Scientist: The target is an arylesterase from Acidobacteriaceae, possibly just one domain of it: MRRHVPAIFIRSKAGILAALLAGCSTLPASAQHKPSAPRTQTVVCFGDSLTAGYGAAPGTSYPDFLRKALEAASYHATILNQGISGNTTKDGVSRVANIIAEHPSLVLLEFGANDGLRGQPVDGIQRNLVTMIEALQHAHIKVLLLGMQLPPNLGPDYVKPFDAMYPALAARYKLRLVPFLLKDVYGHDELMSADSMHPNGAGYAQVARNVLPFVEPLLEK

The starting design is an 87-residue minibinder: MKVKLEYKNAEDLREKAEEKYKELLEEYEKEKDEPGAKEKYRDKLMEIAEEYKKEYKKEKKEDPGNKELDIQYEKFKDFFIKHSPLH

A model of the two together, with the target as the first chain:
Amino acid sequence: MRRHVPAIFIRSKAGILAALLAGCSTLPASAQHKPSAPRTQTVVCFGDSLTAGYGAAPGTSYPDFLRKALEAASYHATILNQGISGNTTKDGVSRVANIIAEHPSLVLLEFGANDGLRGQPVDGIQRNLVTMIEALQHAHIKVLLLGMQLPPNLGPDYVKPFDAMYPALAARYKLRLVPFLLKDVYGHDELMSADSMHPNGAGYAQVARNVLPFVEPLLEK
Amino acid sequence: MKVKLEYKNAEDLREKAEEKYKELLEEYEKEKDEPGAKEKYRDKLMEIAEEYKKEYKKEKKEDPGNKELDIQYEKFKDFFIKHSPLH
Repeated sequence: MRRHVPAIFIRSKAGILAALLAGCSTLPASAQHKPSAPRTQTVVCFGDSLTAGYGAAPGTSYPDFLRKALEAASYHATILNQGISGNTTKDGVSRVANIIAEHPSLVLLEFGANDGLRGQPVDGIQRNLVTMIEALQHAHIKVLLLGMQLPPNLGPDYVKPFDAMYPALAARYKLRLVPFLLKDVYGHDELMSADSMHPNGAGYAQVARNVLPFVEPLLEK
Repeated sequence: MKVKLEYKNAEDLREKAEEKYKELLEEYEKEKDEPGAKEKYRDKLMEIAEEYKKEYKKEKKEDPGNKELDIQYEKFKDFFIKHSPLH
């Protein structure tokens, strides 16, 4: 279906080796008949401010830390940050076709917090998530669902059905689920921005650690 | 510096921060259709939270046993979560 990015750009390491050999009489016999170079797979982080990295310096979002961790574990993946602060699930529906056009191998789907904080009807939020999940699966894109939990001060009658959406959707569509994206981050002032809602840079590093074990099984080395 | 909080006690600190927060939201409503308005006002609201946290830490350092500071700070965190349409 989709072409691997040009194998030629990988030559930078082979070029360095050739320069070190100085002789340059070594035929690059491997360049044209090499079995297969590792394919670069694209992971799109699709979400709101928690994906965009709001509250932290540029380069310290959870997708930034996830990219570094995957590189350290020898995965060959391009990480695209498609987070937009303030986005709701309705906004996600309006953008999902653009995500599909990037031809990702994997989408990390992260929406719902803004809907919940605004008190939007849970069934409507769930329908929007269904629309995005089905669109992505119809395009044969793997989906990792990033689970959200609302602050308990919004009341149990709203919070319980909101929080329950994520495991229910994961079960229905057979998705892997990060049960709570902000696990070990929310409520830890040293990992939160001053608004007590968004992580700081150190907090986004912990968010990436929460996510990484769920991403690795969905990627190829 | 855009935000300075002048206060007499822990409760007044919270009330002053919430007042400035509400004033910014009224300004936002007048500009909400302009490009970049959500981002601009989201950042201005964060500045209020940063100033409060700075003053809270300063007061706690001077009086670590002052539980009223903690009570009011928790109230502000709850207020911020519940009342921001810009997150």

How does it sit?

Colleague: Every structure and binding effect here is inferred by computation, and none is observed. On the binder's second helix, Arg42, Asp43 and Met46 meet target Tyr54, while Met46, Ala49, Glu50 and Lys53 cover target Ala194. On its third helix, Lys77 forms a salt bridge with target Asp189, Asp78 and Lys82 hydrogen-bond to target Asn153, and Phe80 and Ile81 rest against target Met197. The binder's tail reaches target Asn114 and Met197.

Scientist: What happens with p.Met46Ser and p.Ile81Val together?

Colleague: That variant ranks far worse, and the starting design remains the working design. Met46 lies across target Tyr54 and Ser193 through Asp195, and Ile81 against Pro151 and Met197. With both shortened, no reliable placement emerges. Lost hydrophobic surface is a plausible cause, but neither substitution can be singled out.

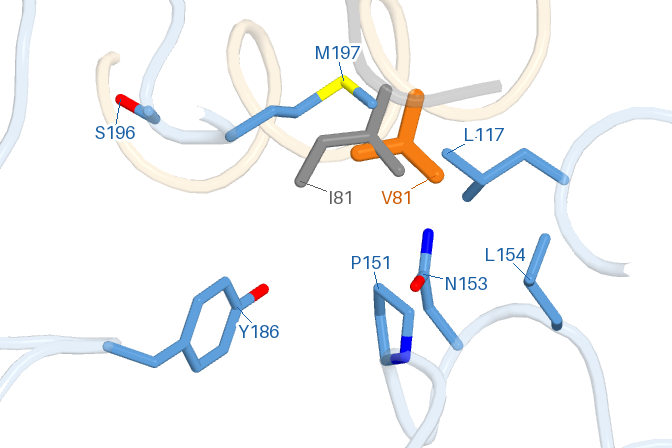
The p.Ile81Val site near target Pro151, Leu154 and Met197, with the old side chain gray, the new one orange and target residues blue. Each close-up shows one of several predicted models, with close polar atoms joined by dashes; the text follows the consensus of the predictions, so the two can differ.

Scientist: And p.Phe80Ile, in the third helix?

Colleague: It ranks better and joins the working design. Phenylalanine leans on target Asp195 and Met197, whereas isoleucine only grazes them and Ala194. Binder Lys53 gains a hydrogen bond to the backbone of target Met192, while Lys82 loses its bond to Asn153. The smaller side chain may let the helices settle differently.

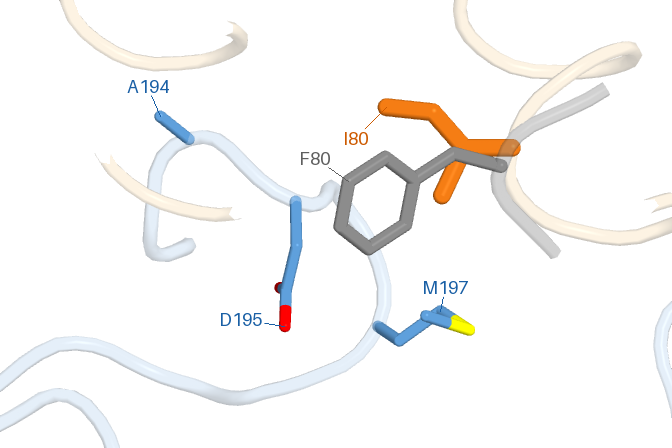
The p.Phe80Ile substitution beside target Ala194, Asp195 and Met197.

Scientist: How about p.Tyr73Leu, in the same helix?

Colleague: It ranks about level and is not kept. Tyrosine brushes target Asp189 and Ala194, and leucine only Asp189. Binder Lys53 loses its hydrogen bonds to the backbone of target Asp189 and Met192, apparently at little cost.

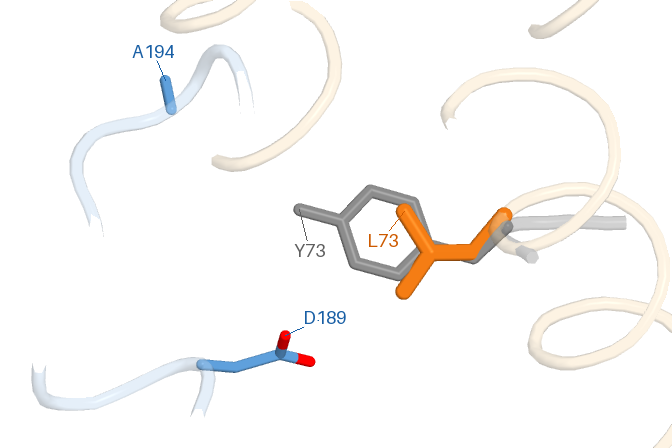
The p.Tyr73Leu substitution with target Asp189 and Ala194.

Scientist: What does p.Asp43Met do in the second helix?

Colleague: It comes out behind in the prediction. Aspartate hydrogen-bonds to target Tyr54, which methionine merely skims. Binder Arg42 gains contact with target Ser85, but that seems a poor exchange for a carboxylate suited to a tyrosine hydroxyl.

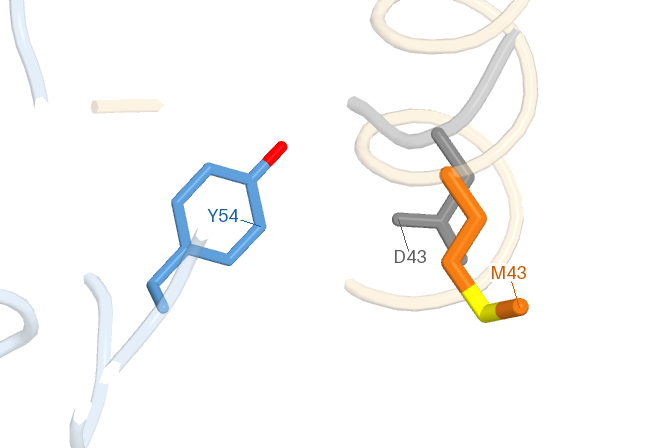
The p.Asp43Met substitution next to target Tyr54.

Scientist: What about p.Tyr73His?

Colleague: The ranking is essentially unchanged, so tyrosine stays. Histidine replaces the light touch on target Asp189 and Ala194 with a hydrogen bond to Asp189. At the interface's edge, such a bond may do little more than replace one to water.

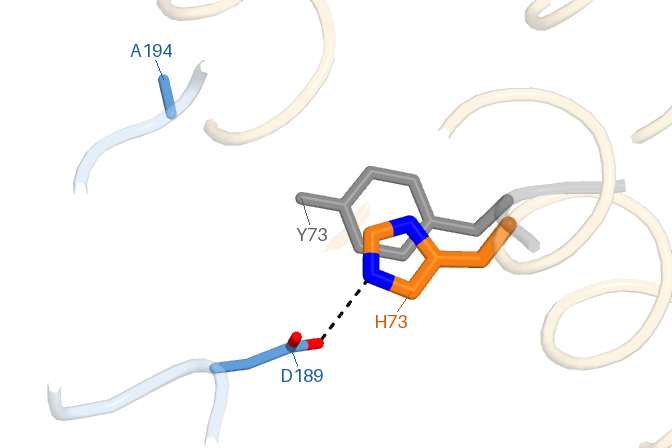
The p.Tyr73His substitution near target Asp189 and Ala194.

Scientist: Suppose p.Ala49His is combined with p.Lys53Phe in the second helix.

Colleague: The pair falls far behind in the prediction. Both original residues sit against target Ala194, and Lys53 also bonds to the backbone of Asp189 and Met192. The variant has no trustworthy pose. Its rings may crowd that stretch of the target, though their separate effects are unknown.

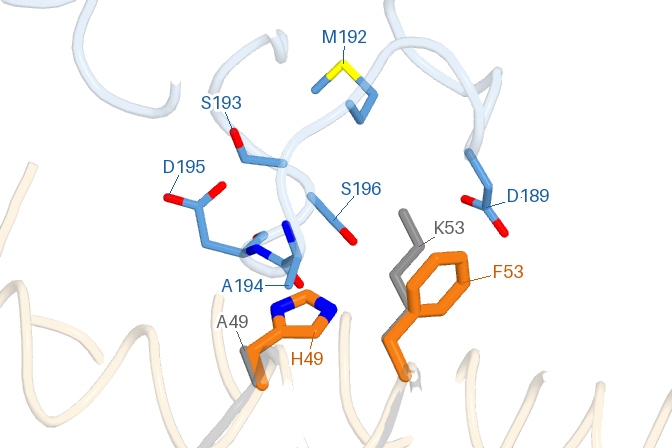
The p.Ala49His and p.Lys53Phe variant laid onto the earlier design's pose, near target Asp189 and Met192 through Ser196.

Scientist: How does p.His87Leu fare, at the binder's tip?

Colleague: It comes out ahead in the prediction and is carried forward. Histidine contacts target Leu117 and Met197, and its backbone hydrogen-bonds to Arg118. Leucine just brushes Arg118, so the contacts don't explain the gain.

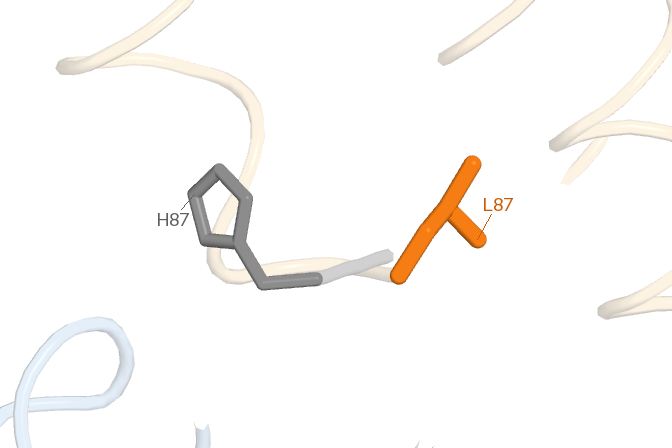
The p.His87Leu substitution, with the old binder laid onto the new pose and no target residue close enough to draw.

Scientist: And p.Ser84Pro with p.Pro85Glu, in that same tail?

Colleague: Together they rank better, and both enter the working design. Before, Ser84 touches target Met197 and Pro85 touches Leu117. Now Pro84 nestles against target Leu117 and Arg118, and the backbone of Glu85 hydrogen-bonds to Arg118. Moving the rigid proline may shape the tail to this patch, but this variant cannot divide the credit.

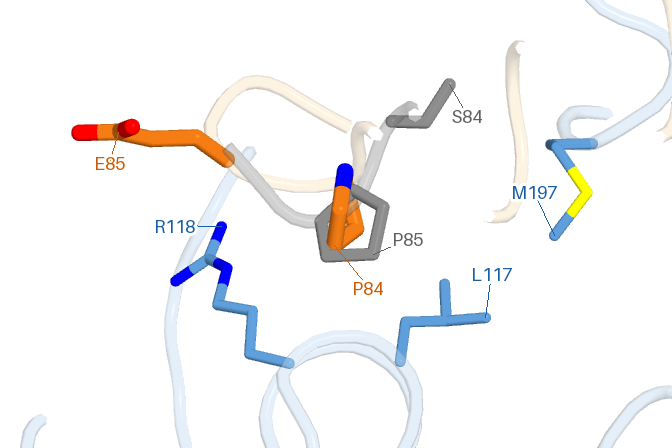
The p.Ser84Pro and p.Pro85Glu substitutions beside target Leu117, Arg118 and Met197.

Scientist: What follows from p.Pro84Glu?

Colleague: A far worse ranking. Proline's contacts with target Leu117 and Arg118 vanish, and glutamate finds no lasting partner despite the nearby arginine. Binder Leu87 picks up target His198, suggesting that the tail shifts once proline's restraint is gone.

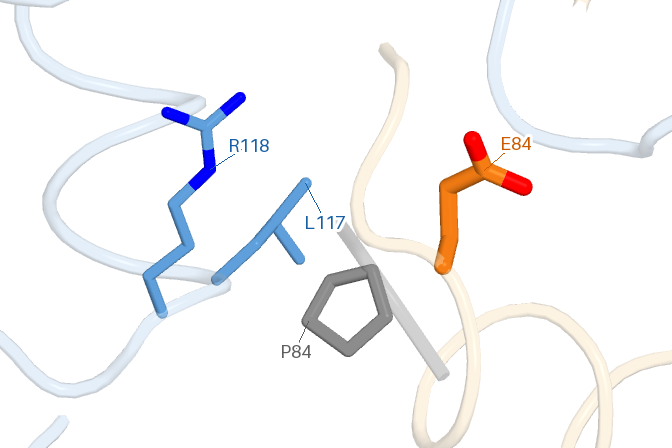
The p.Pro84Glu substitution near target Leu117 and Arg118.

Scientist: Back in the second helix, what about p.Lys53Asp?

Colleague: That ranks worse. Lysine donates a hydrogen bond to the backbone of target Asp189 and lies along Ala194. Aspartate hardly reaches Ala194, and binder Met46 loses its contact there too. A short, negative side chain probably suits this acidic neighborhood poorly.

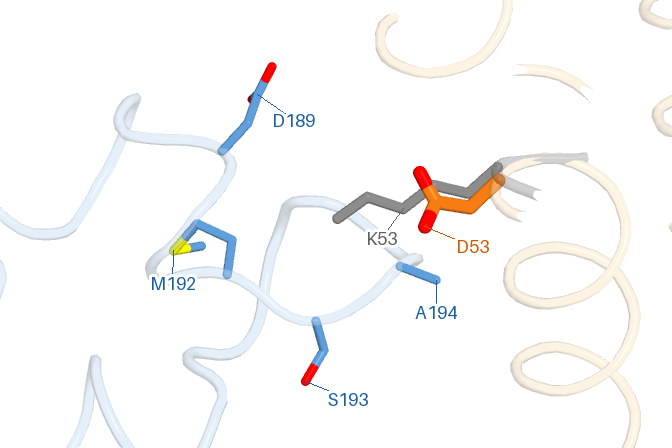
The p.Lys53Asp substitution with target Asp189, Met192 and Ala194.

Scientist: And p.Arg42Lys, in that helix?

Colleague: The prediction puts it far behind. Lysine keeps both the backbone hydrogen bond to target Tyr54 and the contact with it, but loses target Ser85. Binder Asp43 also loses its bond to Tyr54. Since the charge is unchanged, arginine's reach and flat guanidinium group probably matter.

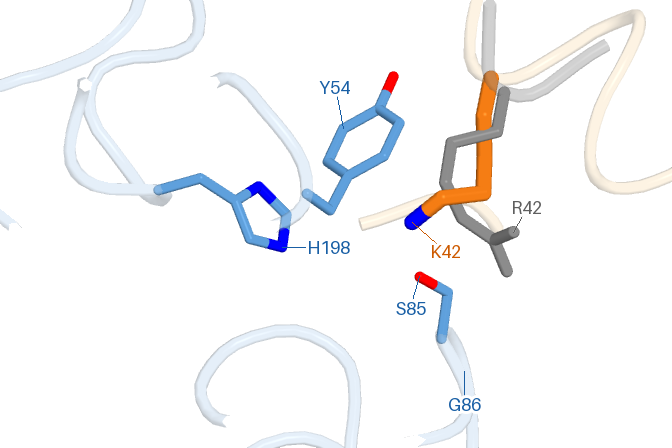
The p.Arg42Lys substitution among target Tyr54, Ser85, Gly86 and His198.

Scientist: How does p.Ile81Phe do in the third helix?

Colleague: It ranks worse. Isoleucine fits against target Pro151, Leu154 and Met197. Phenylalanine retains those and adds Leu117 and Asn153, yet touching more does not mean fitting better. This hydrophobic patch may prefer a compact, branched shape.

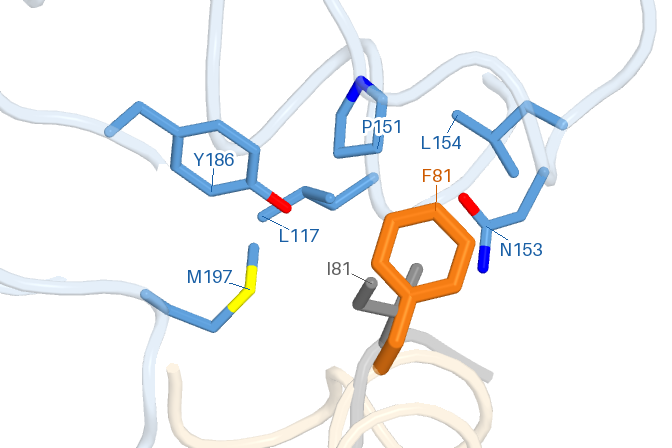
The p.Ile81Phe substitution amid target Leu117, Pro151, Asn153, Leu154 and Met197.

Scientist: What of p.Ala10Pro with p.Glu19Lys, in the first helix?

Colleague: That variant ties, roughly, and is not adopted. Neither position has a persistent contact with the target before or after, which is consistent with the lack of effect.

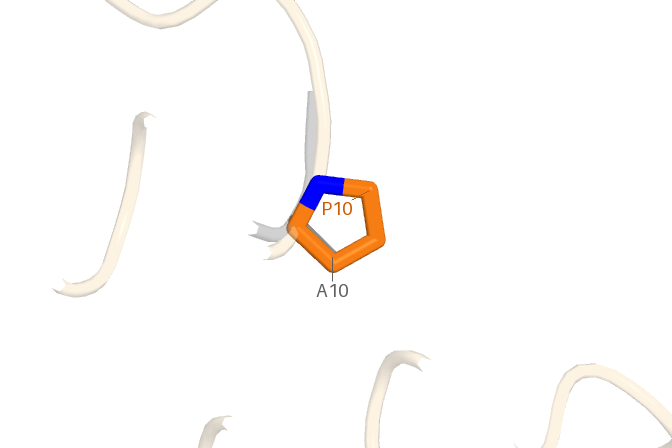
The p.Ala10Pro site, with no target residue close enough to draw.

Scientist: At the tip again, what does p.Leu87Phe give?

Colleague: It comes out behind in the prediction. In the working design, Leu87 now rests on target Met197. Phenylalanine adds Leu117, His198 and a backbone hydrogen bond to Arg118, but binder Lys38 ends up near the similarly charged Arg118. Like histidine, this ring touches more and ranks below leucine, perhaps because it draws the binder into a less favorable position.

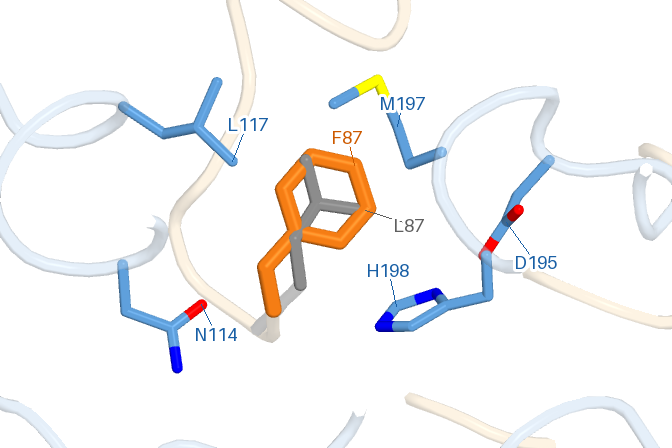
The p.Leu87Phe substitution near target Leu117, Met197 and His198.

Scientist: And p.Pro84Tyr together with p.Leu87His?

Colleague: They rank far worse. Tyr84 keeps target Leu117, loses Arg118 and hydrogen-bonds to His198. His87 leaves target Met197 for Asn114 and Leu117, with a backbone bond to Arg118. The new bonds apparently cannot offset the rearranged tail, and either substitution could contribute.

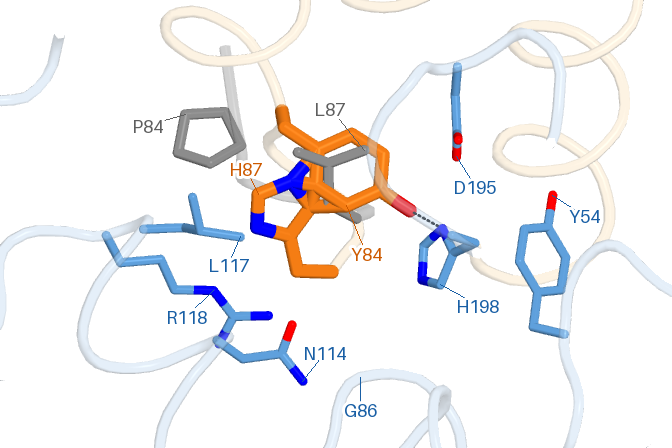
The p.Pro84Tyr and p.Leu87His substitutions around target Asn114, Leu117, Arg118 and His198.

Scientist: What about p.Pro84Leu alone?

Colleague: It lands far behind in the prediction. Leucine keeps target Leu117 but trades Arg118 for Met197. Binder Leu87 loses Met197, and Asp43 loses its bond to target Tyr54. With charged, aromatic and aliphatic replacements all in poorly ranked variants, proline's backbone constraint looks more important than hydrophobicity alone.

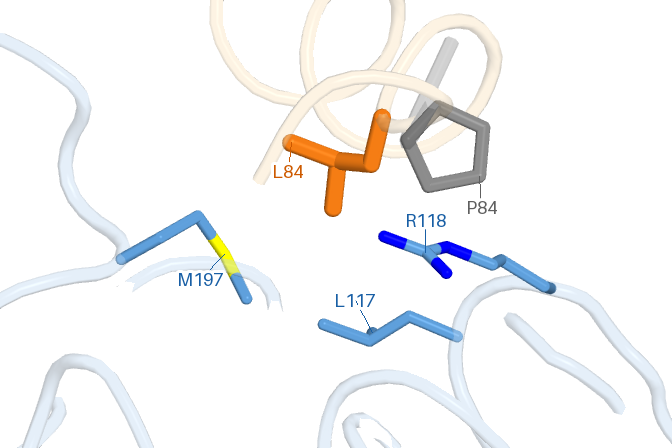
The p.Pro84Leu substitution beside target Leu117, Arg118 and Met197.

Scientist: And its neighbor, p.Glu85Thr?

Colleague: It ranks about the same, so glutamate stays. Both residues hydrogen-bond to target Arg118 through their backbone, which suggests that the negative charge adds little.

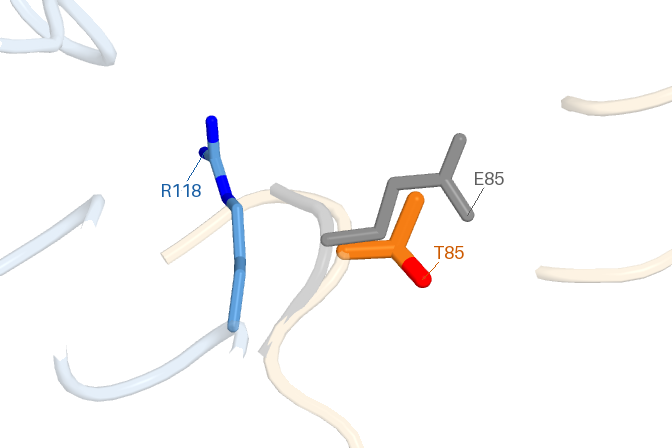
The p.Glu85Thr substitution next to target Arg118.

Scientist: Which design is best overall?

Colleague: The working design, carrying p.Phe80Ile, p.Ser84Pro, p.Pro85Glu and p.His87Leu, ranks far better than the start and has a confidently predicted interface. Its sequence is: MKVKLEYKNAEDLREKAEEKYKELLEEYEKEKDEPGAKEKYRDKLMEIAEEYKKEYKKEKKEDPGNKELDIQYEKFKDFIIKHPELL

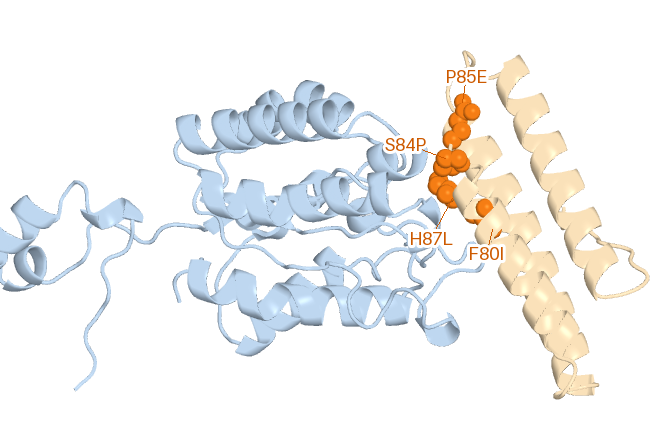
The whole final complex, with the target pale blue, the binder pale orange and side chains that differ from the start as orange spheres.

Scientist: So what does this target want from a binder?

Colleague: The predictions favor binder Arg42 and Asp43 at target Tyr54, and a long, positive Lys53 reaching toward target Asp189. Binder Met46 and Ala49 cover target Ala194, though they are only changed in pairs. The Lys77 salt bridge to target Asp189 and the Asp78 bond to Asn153 persist but are untested.

Around target Met197 and the neighboring Pro151, Leu154 and Asp195, the predictions prefer branched aliphatic side chains: binder Ile80, Ile81 and Leu87. At target Leu117 and Arg118 they favor Pro84, followed by a backbone hydrogen bond from position 85. That position and 73 tolerate the alternatives tried.

They disfavor aromatic rings at binder positions 80, 81 and 87, lysine at 42, methionine at 43, aspartate at 53 and replacing Pro84. Shrinking 46 and 81 together, or putting rings at both 49 and 53, is also best avoided. On this surface, predicted binding seems to depend more on side-chain shape and a well-held tail than on added contacts.